# Mutating a minibinder against a Pseudomonadota monooxygenase

Target, a monooxygenase from Pseudomonadota: MSNSQENRFVGPVLKNSEVGDAIVEAIYEDNNERKIEVEEHASYFRVKVEKECVIRFDTVSQMLGRDVTRADIEANMPSLEGFIRVDSEKMRFLATATDT

Starting minibinder: QEEEEEALLGGFSPEYALEQIRNVPPSILEEARREFIAEGGEEIAMQEEMLENGPPVSAADIETDDPAAADALRRWYIRILLRFLVAALRRQ

Structure prediction before any mutation:
């Protein structure tokens, strides 16, 4: 049966790296009210959050123990799912082109 | 139906990805293509996306309020689209 609109998962595909691990921890911290699934693969993992995934840069820096840049995050994210909104504080992955 | 605004399904297809790439300013696209080739993007698409996940379905806008970052983000997204398209075409 179709799963077209009700249980849409979005989020990053992340390298298995120190930065990638920190991003996963930040996602758990800042999206704890939503269903989160992580699929592990040989060299990367896919993070799936129901309807919206938020990556806050300050939370990633906290988990990593040093400042992170947007470019660091991009370098550790070879793929993704969702509509992307980026501002100075965060990167959001949305299930639709418009906010809820 | 091929370039109608993302269709009612809200999804994204190889046809839509190609249309997004066609609508990119030529100078941005040319630089993104050079970066894709330089990083071995076709080989990356074959390794990761064909073997484990297949191409993700992602809809296709990046919005940012930082104009200094806009071109770099656009090129980064184009490279993701290119990996997706290579993986999708190889699976057919």
């Amino acid at each position: 049966m179709s799963n077209s609109q009700e249980n849409r998962f979005v989020g990053p595909v992340l390298k298995n790296s120190e930065v990638g691990d920190a991003i996963v921890e930040a996602i758990y911290e800042d999206n704890n009210e939503r269903k989160i699934e992580v699929e592990e693969h040989a060299s990367y993992f896919r993070v799936k959050v129901e309807k919206e995934c938020v990556i806050r840069f300050d939370t990633v820096s906290q988990m990593l123990g040093r400042d992170v840049t947007r470019a660091d995050i991009e370098a550790n994210m070879p793929s993704l799912e969702g509509f992307i909104r980026v501002d100075s504080e965060k990167m959001r992955f949305l299930a639709t082109a418009t906010d809820t | 139906q091929e370039e109608e605004e993302e269709a009612l399904l809200g999804g994204f297809s190889p046809e839509y990805a190609l249309e997004q790439i066609r609508n990119v300013p030529p100078s941005i696209l040319e630089e993104a293509r050079r970066e894709f080739i330089a990083e071995g993007g076709e080989e990356i698409a074959m390794q990761e996306e064909m073997l484990e996940n297949g191409p993700p379905v992602s809809a296709a806008d990046i919005e940012t309020d930082d104009p200094a970052a806009a071109d770099a983000l656009r090129r980064w997204y184009i490279r993701i689209l290119l990996r997706f398209l290579v993986a999708a075409l190889r699976r057919q």

All structures, and all effects of mutations on binding, are computed rather than measured.

## 1. Ile80 to Leu

Binder Ile80, in helix 5, rests against target Leu80. The mutant with Leu here is predicted to underperform the starting sequence. It yields no reliable bound structure, so contacts cannot explain the loss. Ile80 stays.

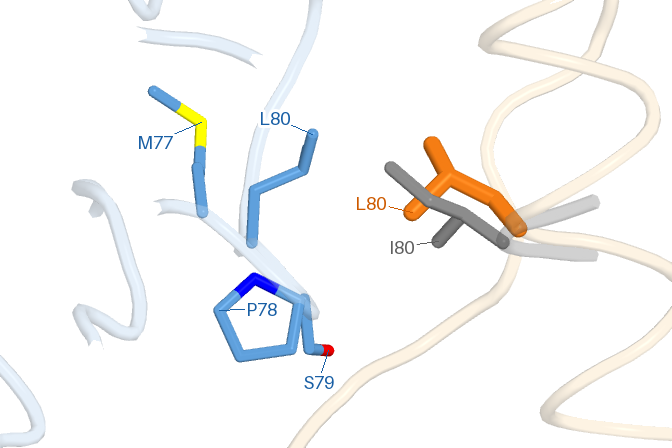
Ile80 to Leu, with the old side chain gray, the new one orange, and target Met77, Pro78, Ser79 and Leu80 blue. These views use one predicted model apiece and draw its polar contacts as dashes; the description keeps to bonds found in a majority of the models.

## 2. Asn53 to Asp

The binder is changed by Asn53 to Asp in helix 4, where Asn hydrogen-bonds to target Tyr44 and lies against Tyr44 and Arg46. What follows is a large enhancement of predicted binding.

Asp53 hydrogen-bonds to both target Tyr44 and His41, and the binder shifts. Binder Glu43 gains a salt bridge to target Lys15, and binder Met46 meets target Lys15 and Tyr44. In helix 5, Ile80 leaves target Leu80 and Arg83 loses its hydrogen bond to the target's Pro78 backbone. A negative charge may suit the neighborhood of target His41 and Arg46. This mutant becomes the parent sequence.

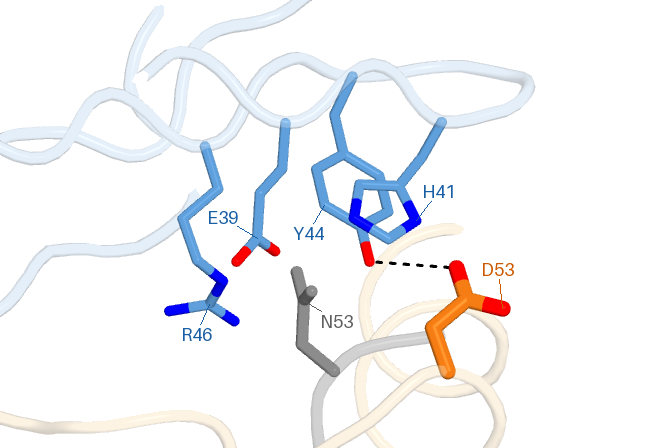
Asn53 to Asp, with target Glu39, His41, Tyr44 and Arg46.

## 3. Met50 to Leu

This mutant is built from the parent sequence by replacing Met50 of helix 4, which contacts target Val13, Tyr44, Pro78 and Ser79. It is predicted to be much the weaker binder.

Leu50 reaches only target Tyr44 and Pro78, and binder Glu43 and Met46 lose their new contacts. The shorter, branched side chain may fit poorly as helix 4 sits in this particular parent. Met50 stays.

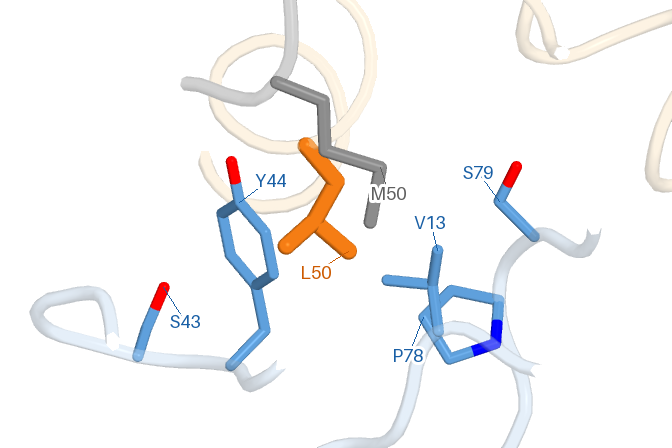
Met50 to Leu, with target Val13, Tyr44, Pro78 and Ser79.

## 4. Ile80 to His

Binder Ile80 now lies against target Pro78 and Ser79. If it is mutated to His, the binder is expected to bind far less strongly. No dependable pose emerges, leaving the cause open, though the losses with both Leu and His suggest that the shape of Ile matters. Ile80 is kept.

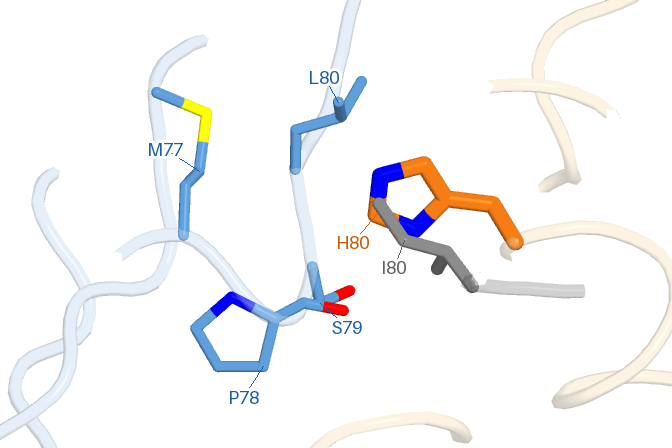
Ile80 to His, beside target Met77 through Leu80.

## 5. Ala59 to Gly

Ala59, in the binder loop after helix 4, touches target Ile84. The Gly mutant roughly matches the parent sequence in predicted binding.

Gly59 only grazes target Gly82 and Phe83. Binder Val57 loses contacts with target Ser79 and Glu81, and binder Asp61 its backbone bond to target Ile84, so this loop seems able to loosen at little cost. The mutation is not adopted.

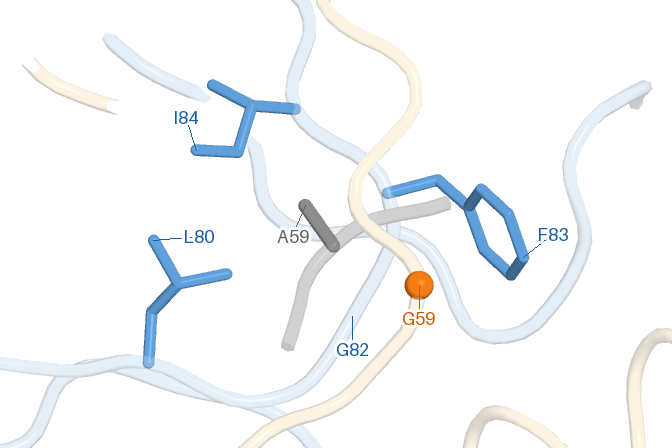
Ala59 to Gly, with target Leu80, Gly82, Phe83 and Ile84.

## 6. Ser58 to Asn

The binder loop is changed at Ser58, which lightly brushes target Leu80 and Gly82. The predicted result is a large impairment of binding.

Asn58 makes the same faint contacts, but the binder moves. Its Ile80 and Arg83 regain their starting contacts, while its Glu43 and Met46 leave target Lys15, and Met46 also leaves target Tyr44. A small residue may be needed for the loop shape that positions helix 4. Ser58 stays.

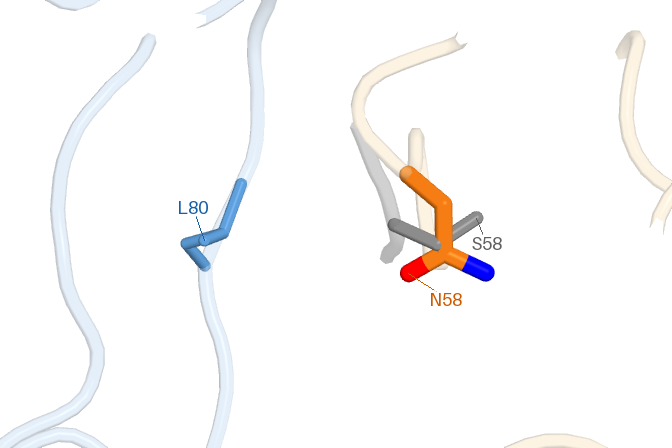
Ser58 to Asn, near target Leu80.

## 7. Pro55 to Val

This mutant replaces binder loop residue Pro55, whose backbone hydrogen-bonds to target Arg46. Compared with the parent sequence, it is modelled as the stronger binder.

Val55 settles against target Tyr44 and Arg46. Binder Pro56 now touches that arginine and takes over a backbone hydrogen bond to target Ser79 from binder Val57. Val57 also leaves target Glu81, and binder Ile80 leaves target Ser79. Val probably helps by covering the tyrosine ring and relaxing the backbone constraint of proline. This mutant becomes the parent sequence.

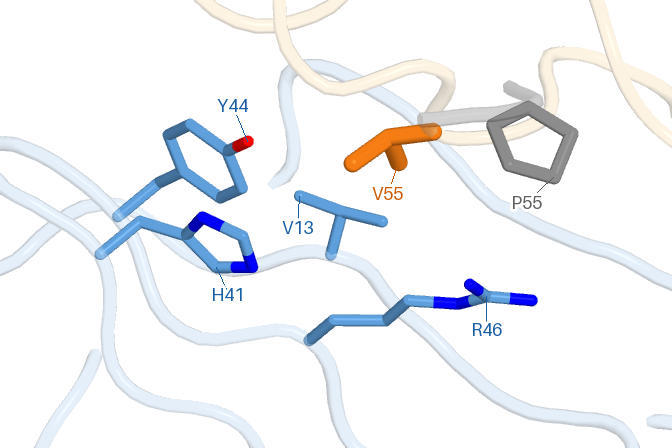
Pro55 to Val, with target Val13, His41, Tyr44 and Arg46.

## 8. Val57 to Pro

Binder loop residue Val57 now only skims target Ser79 and Leu80. With Pro here, the binder is expected to bind about as strongly.

Pro57 has marginal contact with target Ser79. Binder Pro56 and Ala60 each lose a contact, while the binder's Asp61 backbone gains a hydrogen bond to target Arg85, perhaps in compensation. Val57 stays.

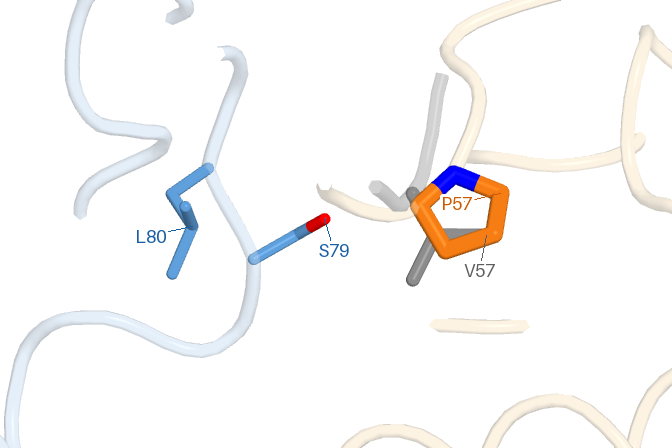
Val57 to Pro, with target Ser79 and Leu80.

## 9. Met50 to Leu

In the parent sequence carrying Val55, binder Met50 still contacts target Val13, Tyr44, Pro78 and Ser79. The Leu mutant is predicted to match this parent.

Leu50 keeps all of those partners except Ser79. Binder Met46 leaves target Lys15 and binder Asp53 loses its hydrogen bond to target His41, but the binder's Glu43 salt bridge survives. Val55 may steady the interface enough to absorb a mutation that is very costly in mutant 3. Met50 is retained.

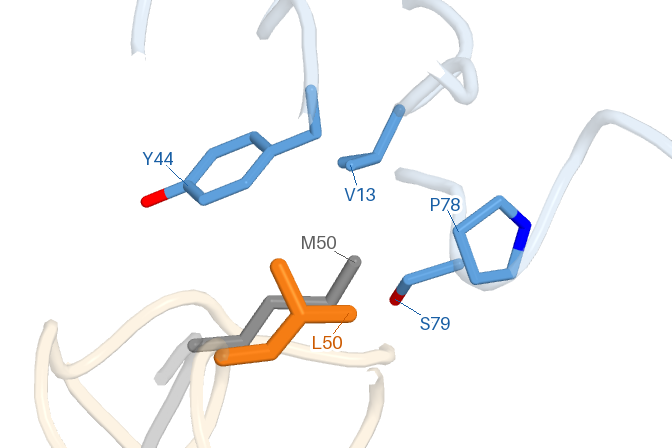
Met50 to Leu, among target Val13, Tyr44, Pro78 and Ser79.

## 10. Glu63 to Val

The binder strand is changed at Glu63, which pairs through its backbone with target Ile84 and Val86 and forms a salt bridge with target Arg85. No net effect on predicted binding follows.

Val63 keeps the pairing and still leans on target Arg85. Its strong preference for strands may offset the lost salt bridge. Glu63 stays.

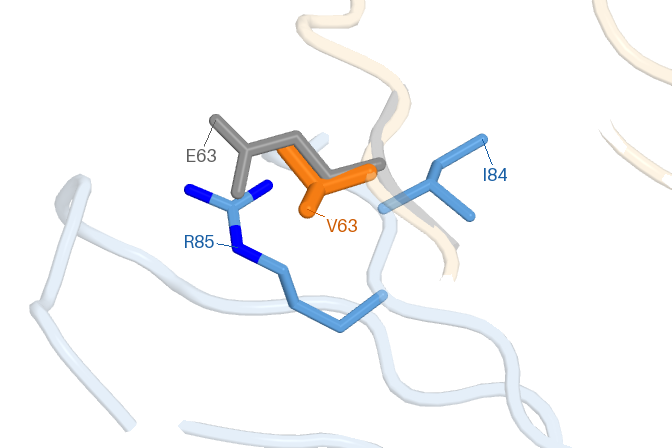
Glu63 to Val, with target Ile84 and Arg85.

## 11. Arg33 to Leu

This mutant replaces Arg33 in binder helix 3, which has no lasting contact with the target. It is computed to be a weaker binder than the parent sequence.

Leu33 has no lasting contact either, yet binder Pro56 and Phe84 both lose their hold on target Ser79. Direct contacts do not explain this; an effect on the binder's own fold is possible. Arg33 stays.

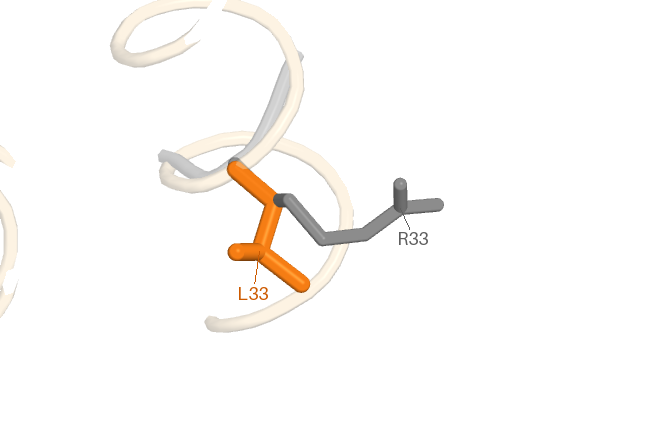
Arg33 to Leu, with no target residue near enough to draw.

## 12. Ala59 to Gln

Binder Ala59 now sits at the fringe of target Leu80, Gly82 and Ile84. If it becomes Gln, the binder is predicted to bind just as strongly.

Gln59 scarcely reaches target Phe83. Binder Ile80 regains target Ser79, while binder Pro56 and Ala60 each lose a contact. With Gly also tolerated, this side chain probably contributes little. Ala59 stays.

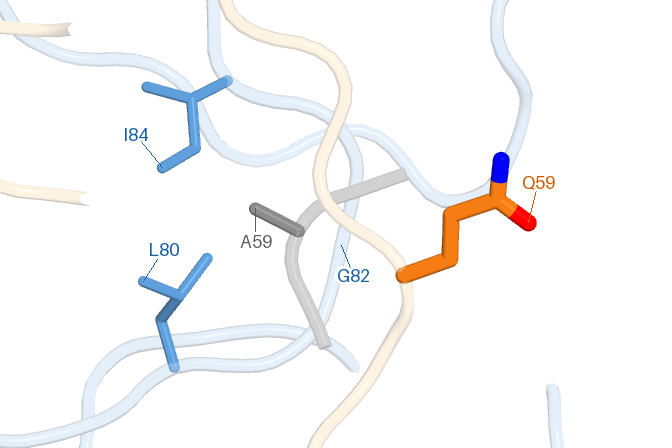
Ala59 to Gln, with target Leu80, Gly82 and Ile84.

## 13. Leu73 to Lys

Leu73, in binder helix 5, nestles against target Arg70 and Val86. The Lys mutant falls far below the parent sequence in predicted binding.

Lys73 still touches target Val86 and forms a salt bridge with Glu74, but lies close to the target's positive Arg70. Binder Thr64 and Ala60 lose their packing against target Val86 and Phe83, respectively. Repulsion and poorer hydrophobic burial likely outweigh the new ion pair. Leu73 stays.

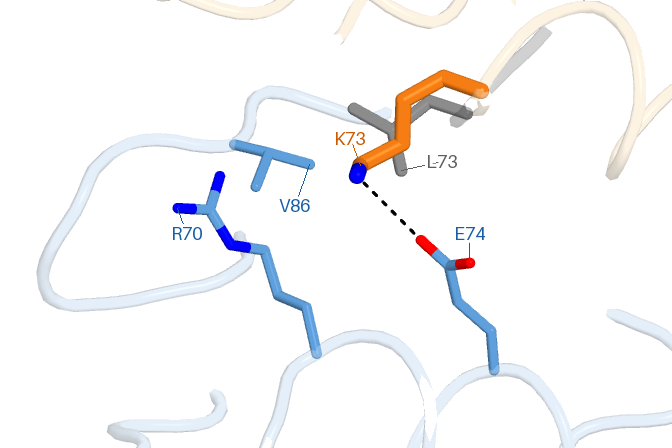
Leu73 to Lys, with target Arg70, Glu74 and Val86.

## 14. Asp61 to Gln

The binder loop is changed at Asp61, which touches target Phe83, pairs with the Ile84 backbone and forms a salt bridge with Arg85. Predicted binding shows no net change.

Gln61 keeps the first two contacts and trades the salt bridge for a hydrogen bond from its backbone to target Arg85. The charge appears dispensable here. Asp61 is retained.

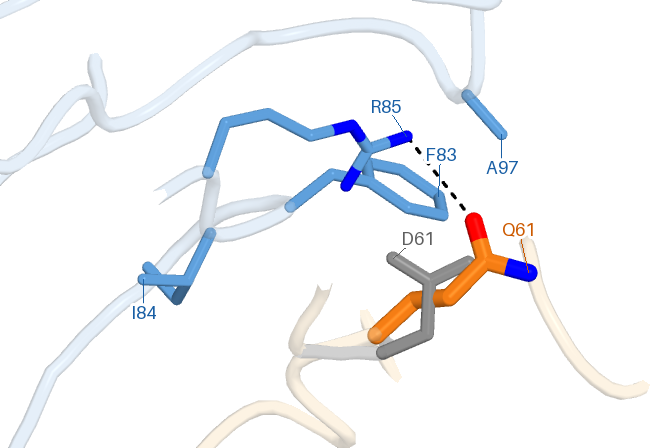
Asp61 to Gln, with target Phe83, Ile84, Arg85 and Ala97.

## 15. Thr64 to Ser

This mutant replaces Thr64 of the binder strand, which touches target Val86 and hydrogen-bonds to its backbone. Its predicted binding is neither stronger nor weaker than the parent's.

Ser64 preserves both interactions, and binder Tyr77 picks up target Leu80. The hydroxyl shared by Ser and Thr seems sufficient without the methyl group. Thr64 stays.

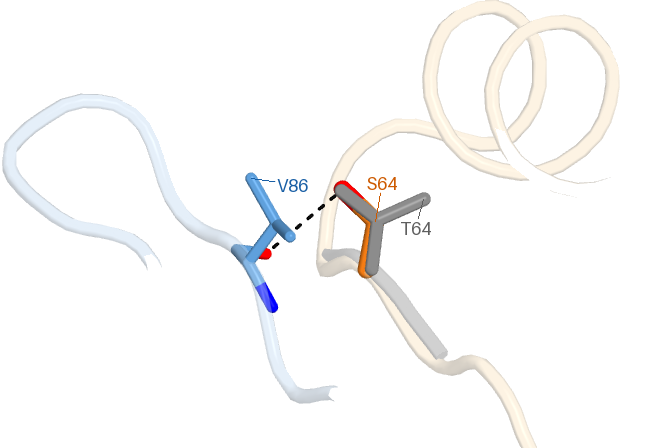
Thr64 to Ser, beside target Val86.

## 16. Asp53 to Asn

Binder Asp53 hydrogen-bonds to target His41 and Tyr44 and rests against the histidine. If it reverts to Asn, the binder is expected to bind less strongly.

Asn53 keeps these contacts, and only the contact of binder Asp61 with target Phe83 disappears. The advantage of Asp therefore probably lies in its charge, which can strengthen the same hydrogen bonds. Asp53 is kept.

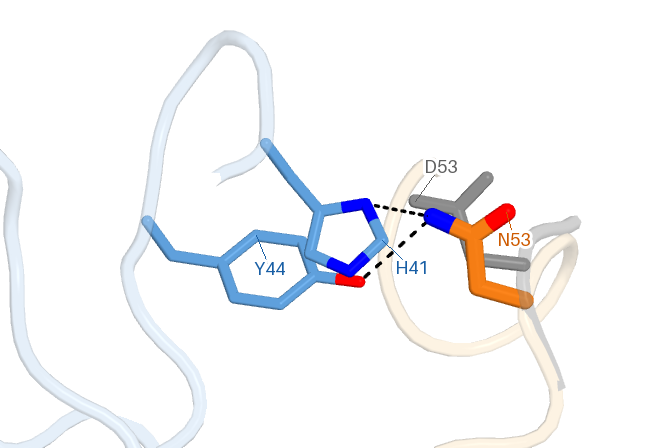
Asp53 to Asn, with target His41 and Tyr44.

## 17. Glu63 to Asp

Binder Glu63 pairs with target Ile84 and Val86 while forming its salt bridge to Arg85. The Asp mutant is predicted to underperform the parent sequence.

Asp63 keeps the pairing and touches target Arg85, but the shorter side chain makes no salt bridge. Unlike Val, Asp is a poor strand former, so it may have nothing to offset that loss. Glu63 stays.

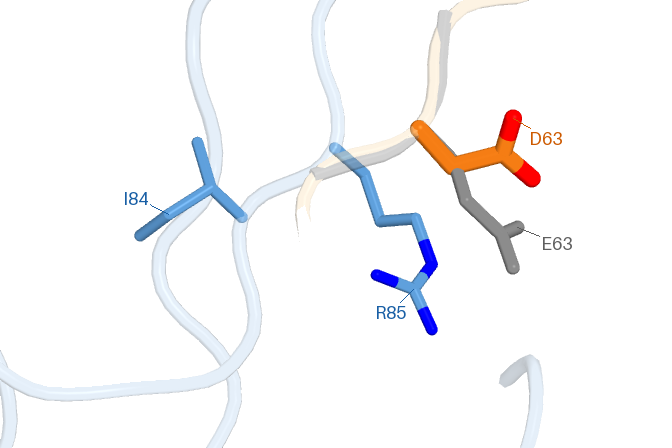
Glu63 to Asp, with target Ile84 and Arg85.

## 18. Glu49 to Tyr

Binder helix 4 is changed at Glu49, which hydrogen-bonds to the backbones of target Ala42 and Ser43 and to the Ser43 side chain, and lies against Ala42 and Tyr44. What follows is impaired predicted binding.

Tyr49 finds no stable partner, and the pose shifts. Binder Glu43 and Met46 lose contacts, while helix 5 gains some with target Pro78, Leu80 and Met91. The bulky ring presumably cannot reproduce the carboxylate's hydrogen bonds. Glu49 stays.

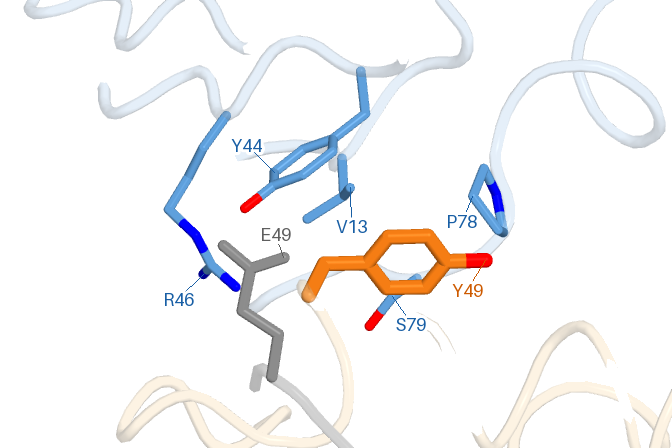
Glu49 to Tyr, with the old binder overlaid on the new pose, near target Val13, Tyr44, Arg46, Pro78 and Ser79.

## What the predictions favor

The best design carries Asn53 to Asp and Pro55 to Val, and is predicted to bind far better than the starting minibinder.

Final sequence: QEEEEEALLGGFSPEYALEQIRNVPPSILEEARREFIAEGGEEIAMQEEMLEDGVPVSAADIETDDPAAADALRRWYIRILLRFLVAALRRQ

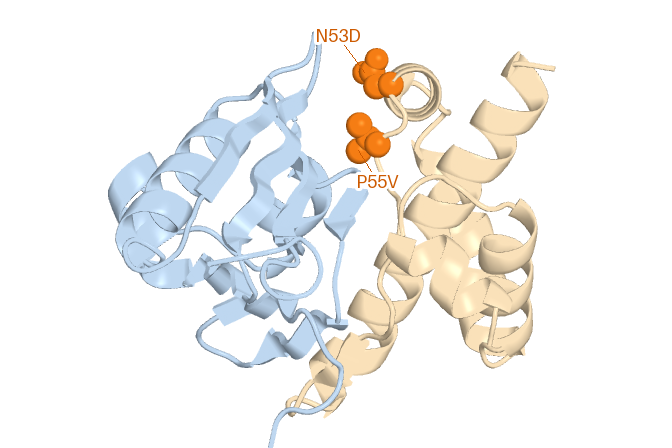
The final complex, with the target pale blue, the binder pale orange, and the mutated binder side chains Asp53 and Val55 as orange spheres.

The predictions favor a binder that seats helix 4 and the following loop around target Tyr44. They prefer an acidic Asp53 beside target His41, Glu49 bonding to target Ala42 and Ser43, and a hydrophobic Val55 against target Tyr44 and Arg46. Flexible Met is the safer choice at binder position 50, since Leu is tolerated only with Val55 present. Contacts from binder Glu43 and Met46 to target Lys15 accompany the favored pose, though no mutant tests them alone.

Binder residues 61 to 65 run along target Ile84 to Val86, largely through backbone hydrogen bonds, and allow more variety: Asp or Gln at 61, Glu or Val at 63, and Thr or Ser at 64. Loop positions 57 and 59 also accept the substitutions tried. On helix 5, the predictions favor hydrophobic Leu73 and Ile80, while the unmutated Trp76 covers target Glu74, Met77 and Leu80.

The models disfavor a positive Lys at binder position 73 beside target Arg70, Leu or His at 80, Tyr at 49 and the shorter acid Asp at 63. They also disfavor Asn at 58 and Leu at 33, so a side chain that makes little contact with the target is not necessarily free to change.